The target is an MmcQ/YjbR family DNA-binding protein from Actinomycetota.

Target sequence: MRARELRALCLEFNAAVEEFPFGPETSVFKVLGKMFALSALDGTPLTVNLKCDPDDAIRLREEHPAIAPGYHMNKRHWNTVTVGELPDRMVRELVEDSYDLVVAGLPRAERLRLDRG

Starting minibinder: SERTYTLAEVIEAFKKSLEKLAARRGISVQILYEDDAYASALEMIRNVVKANGGTISNEKAVNLINSLMSFFEEPEDVEDIDIEELLQ

Modelled complex:
């Protein structure tokens, strides 16, 4: 998966937006003000930081060299994924899981806004 | 809003946000300050404020701090950031 495809994937989710709170070189993808993905899309290798269930994060890191503890992030909840070293389907699942985790953490009123559109 | 904040004010507001998070967790905020994510967050704040000429707007400061808090928050720890309240 290339950077353009990764960006398009992150933006496919309901109410997903791209912001640059840390400067123009780092894309932050948010849903209703909360980050679910972070990537320097011009970086080599291409990586994306994704939120993950803590137990799943430990297992994924053990099983996949491409998945490491979140670089400069809360390592309990965030992974750094080297995108080119995983099947595209697996990257899509990891991004979706991150989005779903962040949405699950939103206040109930905001979650209902996403369901209604 | 036209209110702007200096580097020192943004850092103080971020530290106060972490103190609130630590209190909710029942942990010492020192645990958060010793995390490499904290040092990285401070560098990000310095770079953003410098790129904006030494001060940043309330909207940018709130967005920056809220985004950085994502590095430390558990899934259910969502709280609005009010910089003026934090700086009291």

All structures and binding outcomes here are computed, not measured.

## Round 1

Q: Are D36E and S70D predicted to improve or weaken binding?

A: Improve it. On binder helix 3, Asp36 only grazed the target's Lys75, while the longer Glu36 forms a salt bridge with it. On helix 4, Asp70 keeps serine's contact with target Met35, adding a hydrogen bond to its backbone and a salt bridge to Lys34. Pairing acids with lysines plausibly helps, and this design becomes the template.

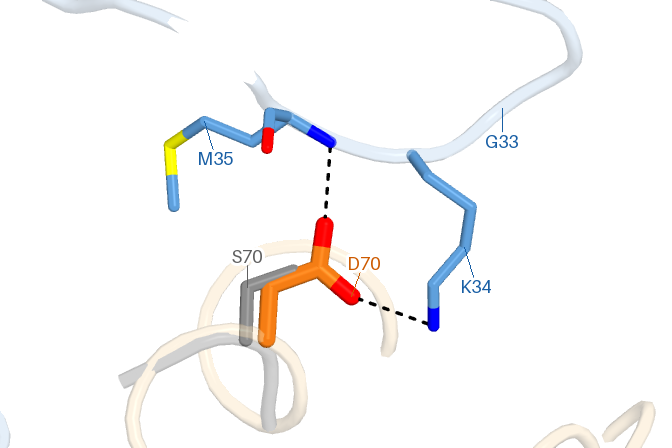
S70D beside target Lys34 and Met35, with the old side chain gray, the new one orange and target residues blue. These views use one predicted model apiece and draw its polar contacts as dashes; the text goes by what most predictions agree on, which may be fewer bonds.

## Round 2

Q: Do E36T and L64R compromise recognition?

A: Yes, severely: the prediction finds no reliable binding arrangement. Threonine removes the charge that paired with target Lys75, and arginine puts a charge where the binder's Leu64 rested against target Phe22. Either could be responsible, and the template stays.

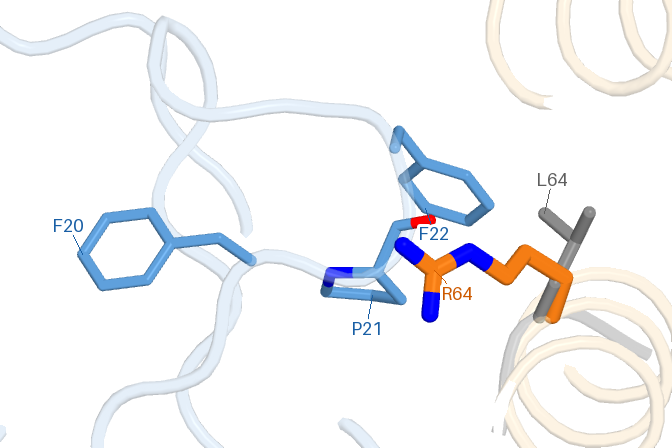
L64R near target Pro21 and Phe22.

## Round 3

Q: Would S40T and D70N make the binder better?

A: Probably not; predicted binding is worse. Thr40 preserves serine's hydrogen bond and packing with target His72. Asn70 still bonds to the target's Met35 backbone but, being neutral, loses the Lys34 salt bridge, which seems the likelier cost.

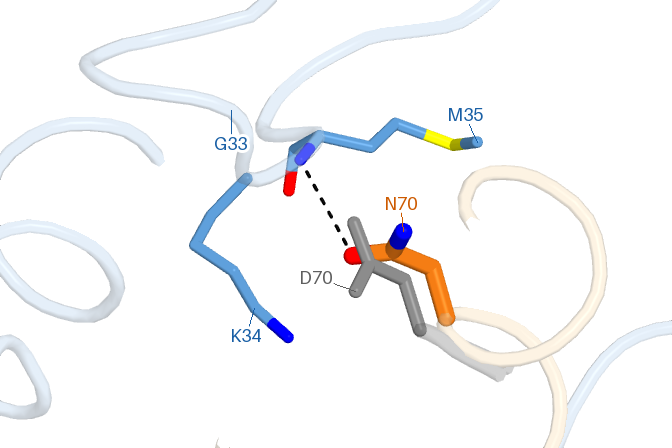
D70N beside target Lys34 and Met35.

## Round 4

Q: Are S40Q and L64I a step forward or back?

A: A predicted step back. The longer Gln40 leaves target His72 and bonds to the backbone of Tyr71 instead. On the binder's helix 4, Ile64 only brushes target Pro21 and Phe22, where leucine sat firmly against Phe22. Branching nearer the backbone may spoil that fit.

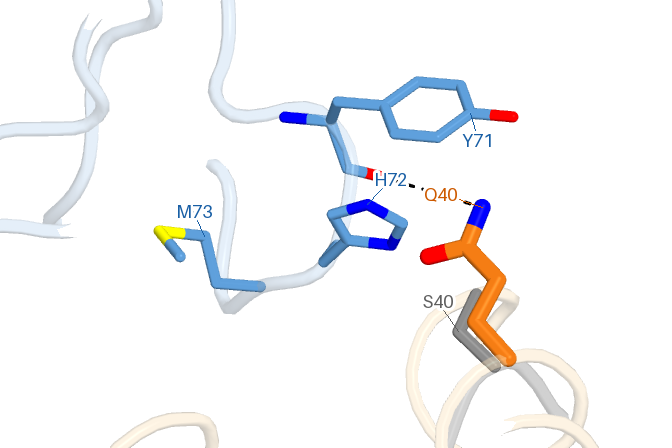
S40Q near target Tyr71 and His72.

## Round 5

Q: Do S40D and S67A impair recognition?

A: Yes, in the prediction. Asp40 retains the contacts with target His72. Ala67 still lies against target Pro21 and Phe22 but has no hydroxyl for Lys30, and the binder's Asn63 also loses its hydrogen bond to target Glu19. Thinning this polar network may explain the decline.

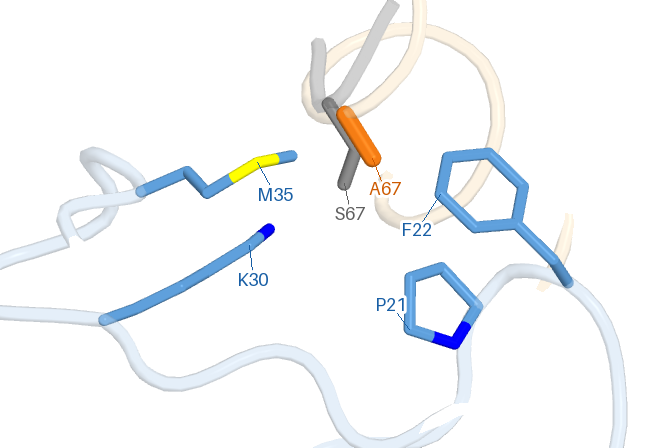
S67A among target Pro21, Phe22 and Lys30.

## Round 6

Q: Would A37Y and L68F give a better binder?

A: Probably not; predicted binding is far worse. Tyr37 touches target His72 in place of alanine's partner, Met73, while Phe68 meets target Phe22 as leucine did. The contacts hardly explain so large a drop, though the rings may be too bulky.

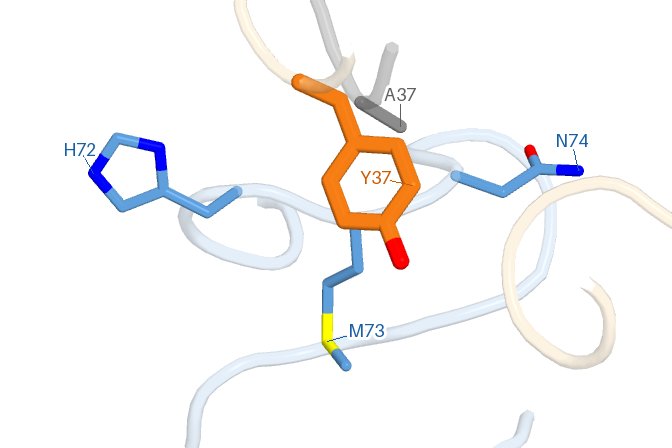
A37Y beside target His72 and Met73.

## Round 7

Q: For binding, are M44R and S67T an improvement or a regression?

A: A predicted improvement. On binder helix 3, Arg44 lies against target Phe22 as methionine did. Thr67 keeps serine's hydrogen bond to target Lys30 and its contacts with Pro21 and Phe22, and now also nestles against Val28 and Lys30. Its extra methyl group plausibly fills spare room, although the two changes cannot be separated. Both join the template, even though the binder's Ser40 loses its hydrogen bond to target His72.

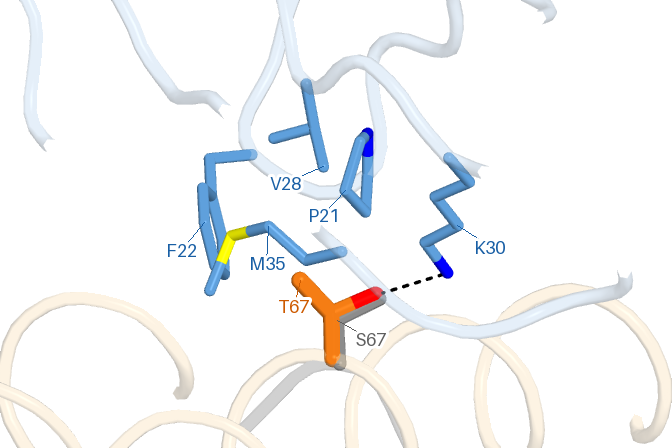
S67T among target Pro21, Phe22, Val28 and Lys30.

## Round 8

Q: Do E36R, S40N and F72V compromise recognition?

A: Yes, predicted recognition suffers. Arg36 finds no lasting partner, as might be expected when a positive charge replaces the acid facing target Lys75. Asn40 gains a hydrogen bond to target His72, but in the binder's loop, Val72 loses the backbone bond that phenylalanine made to target Asn74.

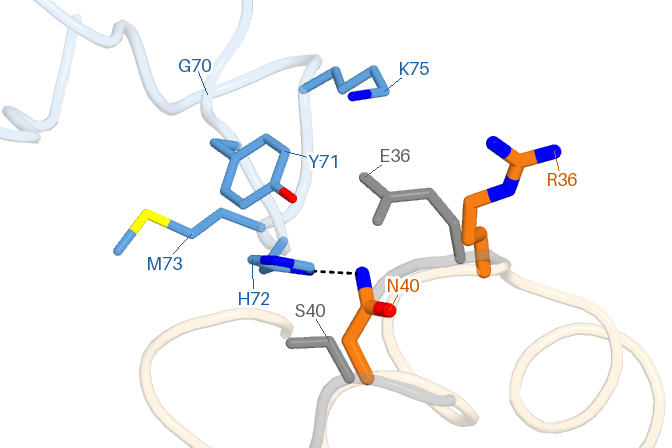
E36R and S40N near target His72 and Lys75.

## Round 9

Q: Would A37L, R44M and F71Y improve the binder?

A: Probably not; it looks far worse in the prediction. Leu37 and Met44 keep their predecessors' partners. The binder's Phe71, on helix 4, sat among target Phe22, Met35, Leu38 and Met73; tyrosine trades Leu38 for His72. Its hydroxyl may suit this greasy pocket poorly, or Leu37 may crowd the interface.

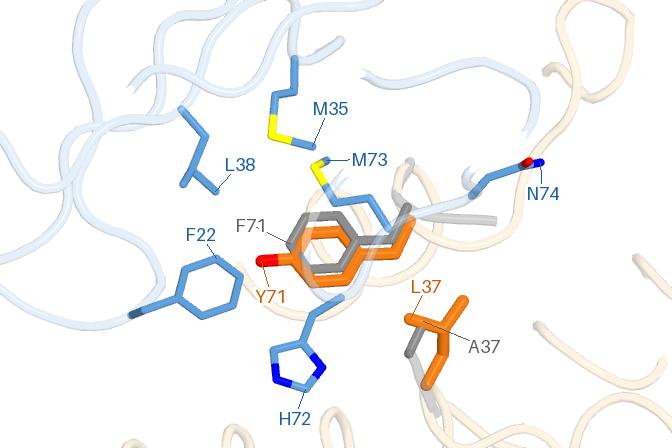
F71Y and A37L near target Phe22, Met35, His72 and Met73.

## Round 10

Q: Do R44E, D70L and V78Y move binding forward or back?

A: Far back, by prediction. Glu44 still touches target Phe22. Leu70 remains against target Lys34 and Met35 but gives up aspartate's salt bridge and hydrogen bonds. In the binder's loop, Tyr78 leaves target Pro107 for Lys34 and a hydrogen bond with Lys51. The binder's Glu73 also loses its bridge to Lys34, so stripping that lysine of acidic partners is a plausible cause.

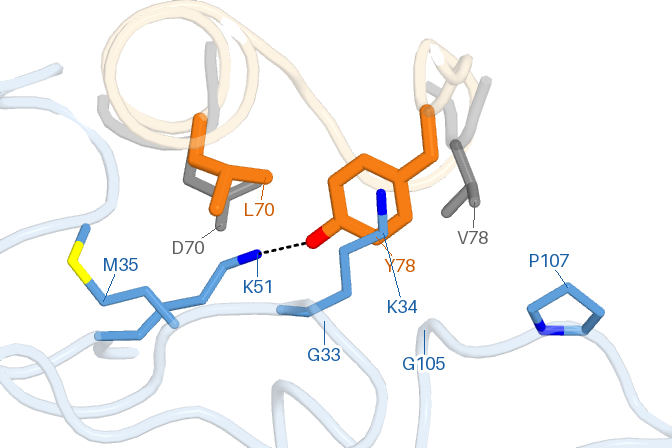
D70L and V78Y near target Lys34, Met35, Lys51 and Pro107.

## Round 11

Q: Do E36D, L68A and P75R harm recognition?

A: Yes, they are predicted to. Asp36 keeps the salt bridge to target Lys75 but loses glutamate's packing against it and His72. The small Ala68 scarcely reaches target Phe22. Where the binder's Pro75 skimmed the surface, arginine brings a positive charge up against target Lys34. Each could contribute.

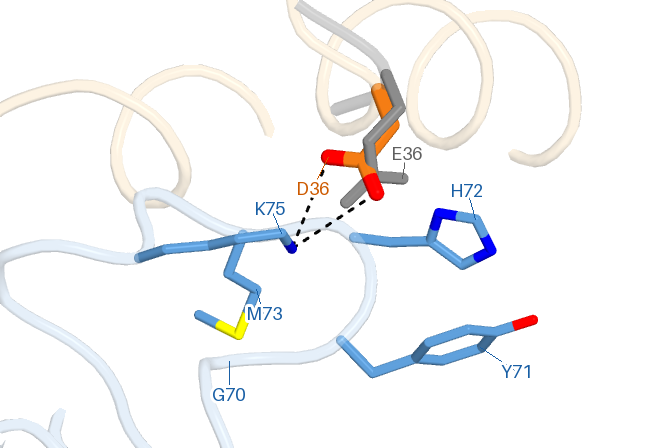
E36D near target His72 and Lys75.

## Round 12

Q: Would L64Y and E74A make the binder better?

A: Probably not; modelled binding is far worse. Tyr64 adds target Pro21 to leucine's contact with Phe22, but the binder's Val48 loses touch with Phe22, suggesting a disturbed fit. In the loop, Ala74 still touches target His77 but cannot make glutamate's hydrogen bond to it or the salt bridge to Arg76.

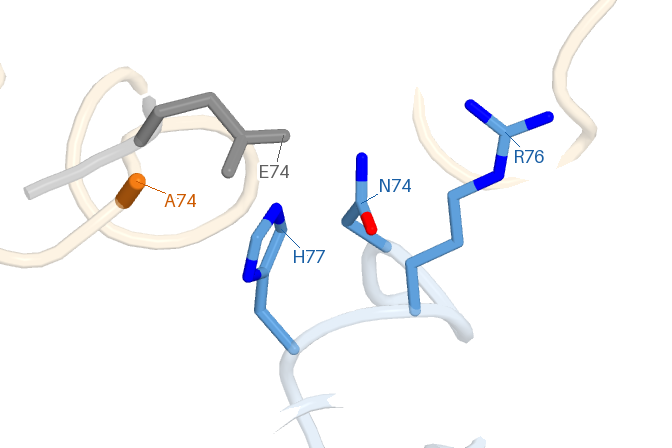
E74A beside target Arg76 and His77.

## Round 13

Q: Are S40K, F71R and E73D a gain or a loss for binding?

A: A large predicted loss, with no trustworthy placement on the target. Lysine replaces the small serine beside target His72, and aspartate shortens the acid that reached target Lys34. Arg71 may be the most disruptive, since it would put a charge in the hydrophobic pocket that phenylalanine filled.

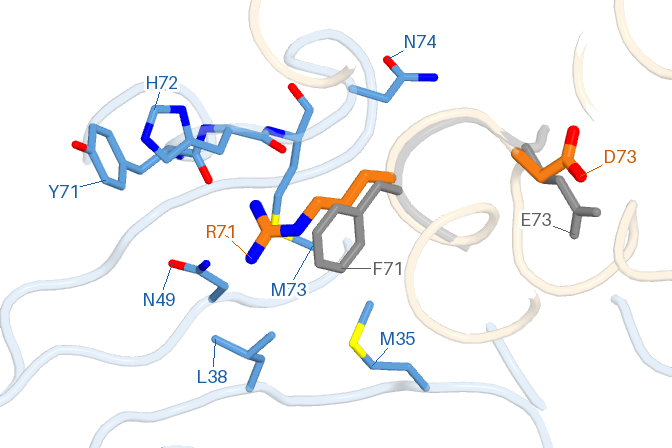
F71R and E73D, laid onto the template's pose, with target Met35, Leu38, Met73 and Asn74.

## Round 14

Q: Do A37N, T67V and F71L compromise recognition?

A: Yes, heavily, in the prediction. Asn37 adds a hydrogen bond to the target's Met73 backbone. Val67 resembles threonine in shape but cannot hydrogen bond to target Lys30. Leu71 keeps target Met35 and Met73 yet loses Phe22 and Leu38, so hydrophobicity without enough reach may not suffice.

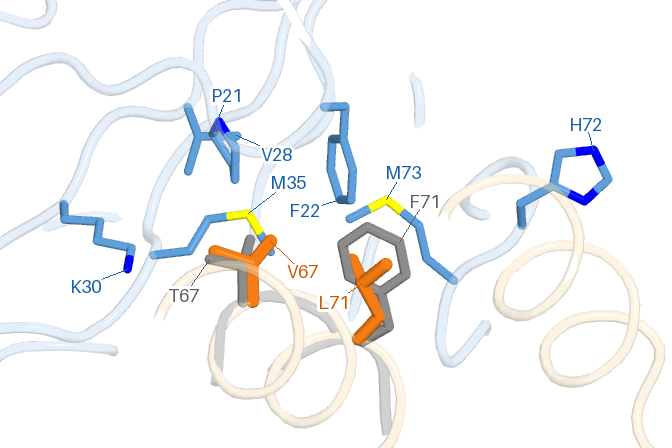
T67V and F71L among target Phe22, Lys30, Met35 and Met73.

## Round 15

Q: Would A37G, L64M and F71H give a better binder?

A: Probably not; predicted binding falls sharply. Gly37 loses alanine's contacts with target His72 and Met73, and glycine tends to loosen helices. Met64 still meets target Phe22. The more polar His71 stays near target Met73 and Asn74 but leaves Phe22, Met35 and Leu38, probably underfilling the pocket.

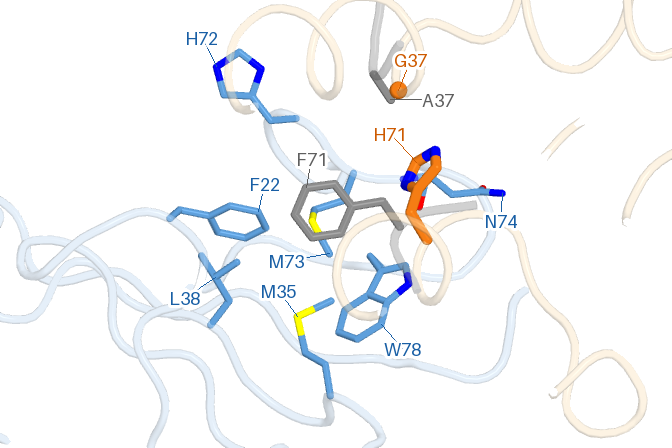
F71H and A37G near target Phe22, Met35, Leu38 and Met73.

## Round 16

Q: Are S17A, F71M and D77G an improvement or a regression?

A: A predicted improvement, and all are kept. Binder position 17, on helix 1, makes no lasting target contact either way. The long, flexible, nonpolar Met71 loses target Leu38 but retains Phe22, Met35, Met73 and the backbone bond to Asn74. Unlike the aspartate it replaces, Gly77 engages the target, bonding backbone to backbone with Gly105, perhaps because glycine lets the loop bend. No single change can be credited.

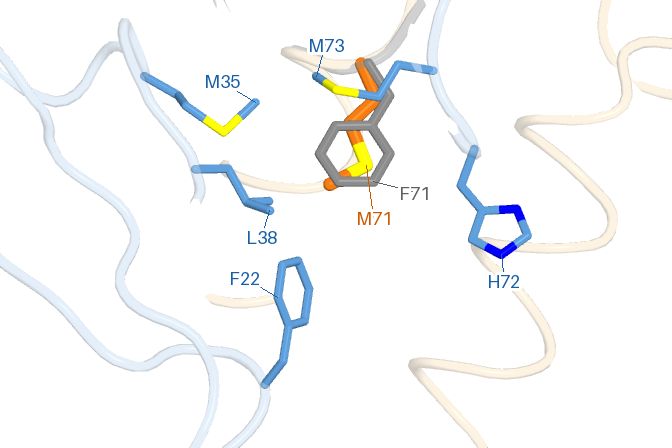
F71M among target Phe22, Met35, Leu38 and Met73.

## What the target wants

The best design comes from round 16 and carries S17A, D36E, M44R, S67T, S70D, F71M and D77G. Its predicted binding is far better than the start's, with a confidently modelled interface.

Final sequence: SERTYTLAEVIEAFKKALEKLAARRGISVQILYEDEAYASALERIRNVVKANGGTISNEKAVNLINTLMDMFEEPEGVEDIDIEELLQ

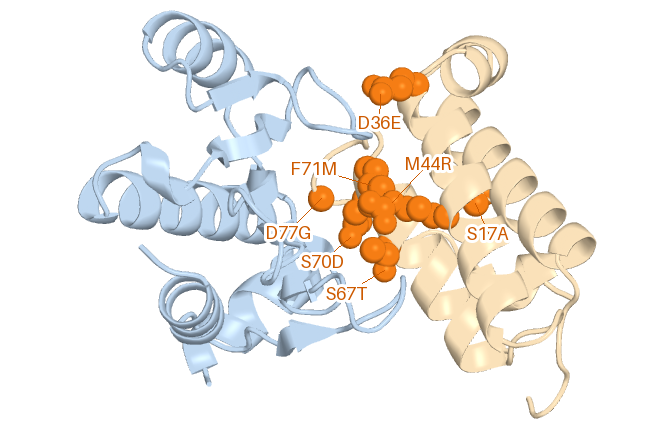
The final complex, with the target pale blue, the binder pale orange and changed side chains as orange spheres.

Changes always came in groups, so each preference is an inference. The predictions favor a snug shell around target Phe22, built from the binder's Arg44, Val48, Leu64, Thr67, Leu68 and Met71. Position 71 appears to need a nonpolar side chain spanning target Phe22, Met35 and Met73, as methionine and phenylalanine do. Position 67 suits a small hydroxyl-bearing residue, which joins the binder's Asn63 in bonding to target Lys30.

Around that core, the predictions favor acids: binder Glu36 for target Lys75, Asp70 for Lys34, and the loop's Glu73 and Glu74, which in the final model pair with Arg76 and Lys34 respectively. Small residues suit binder positions 37 and 40, with alanine against target Met73 and serine against His72, and glycine fits at 77.

They argue against positive charges facing the target's lysines, removing those acids, polar side chains at binder position 71, and replacing Ala37, Ser40, Leu64 or Leu68.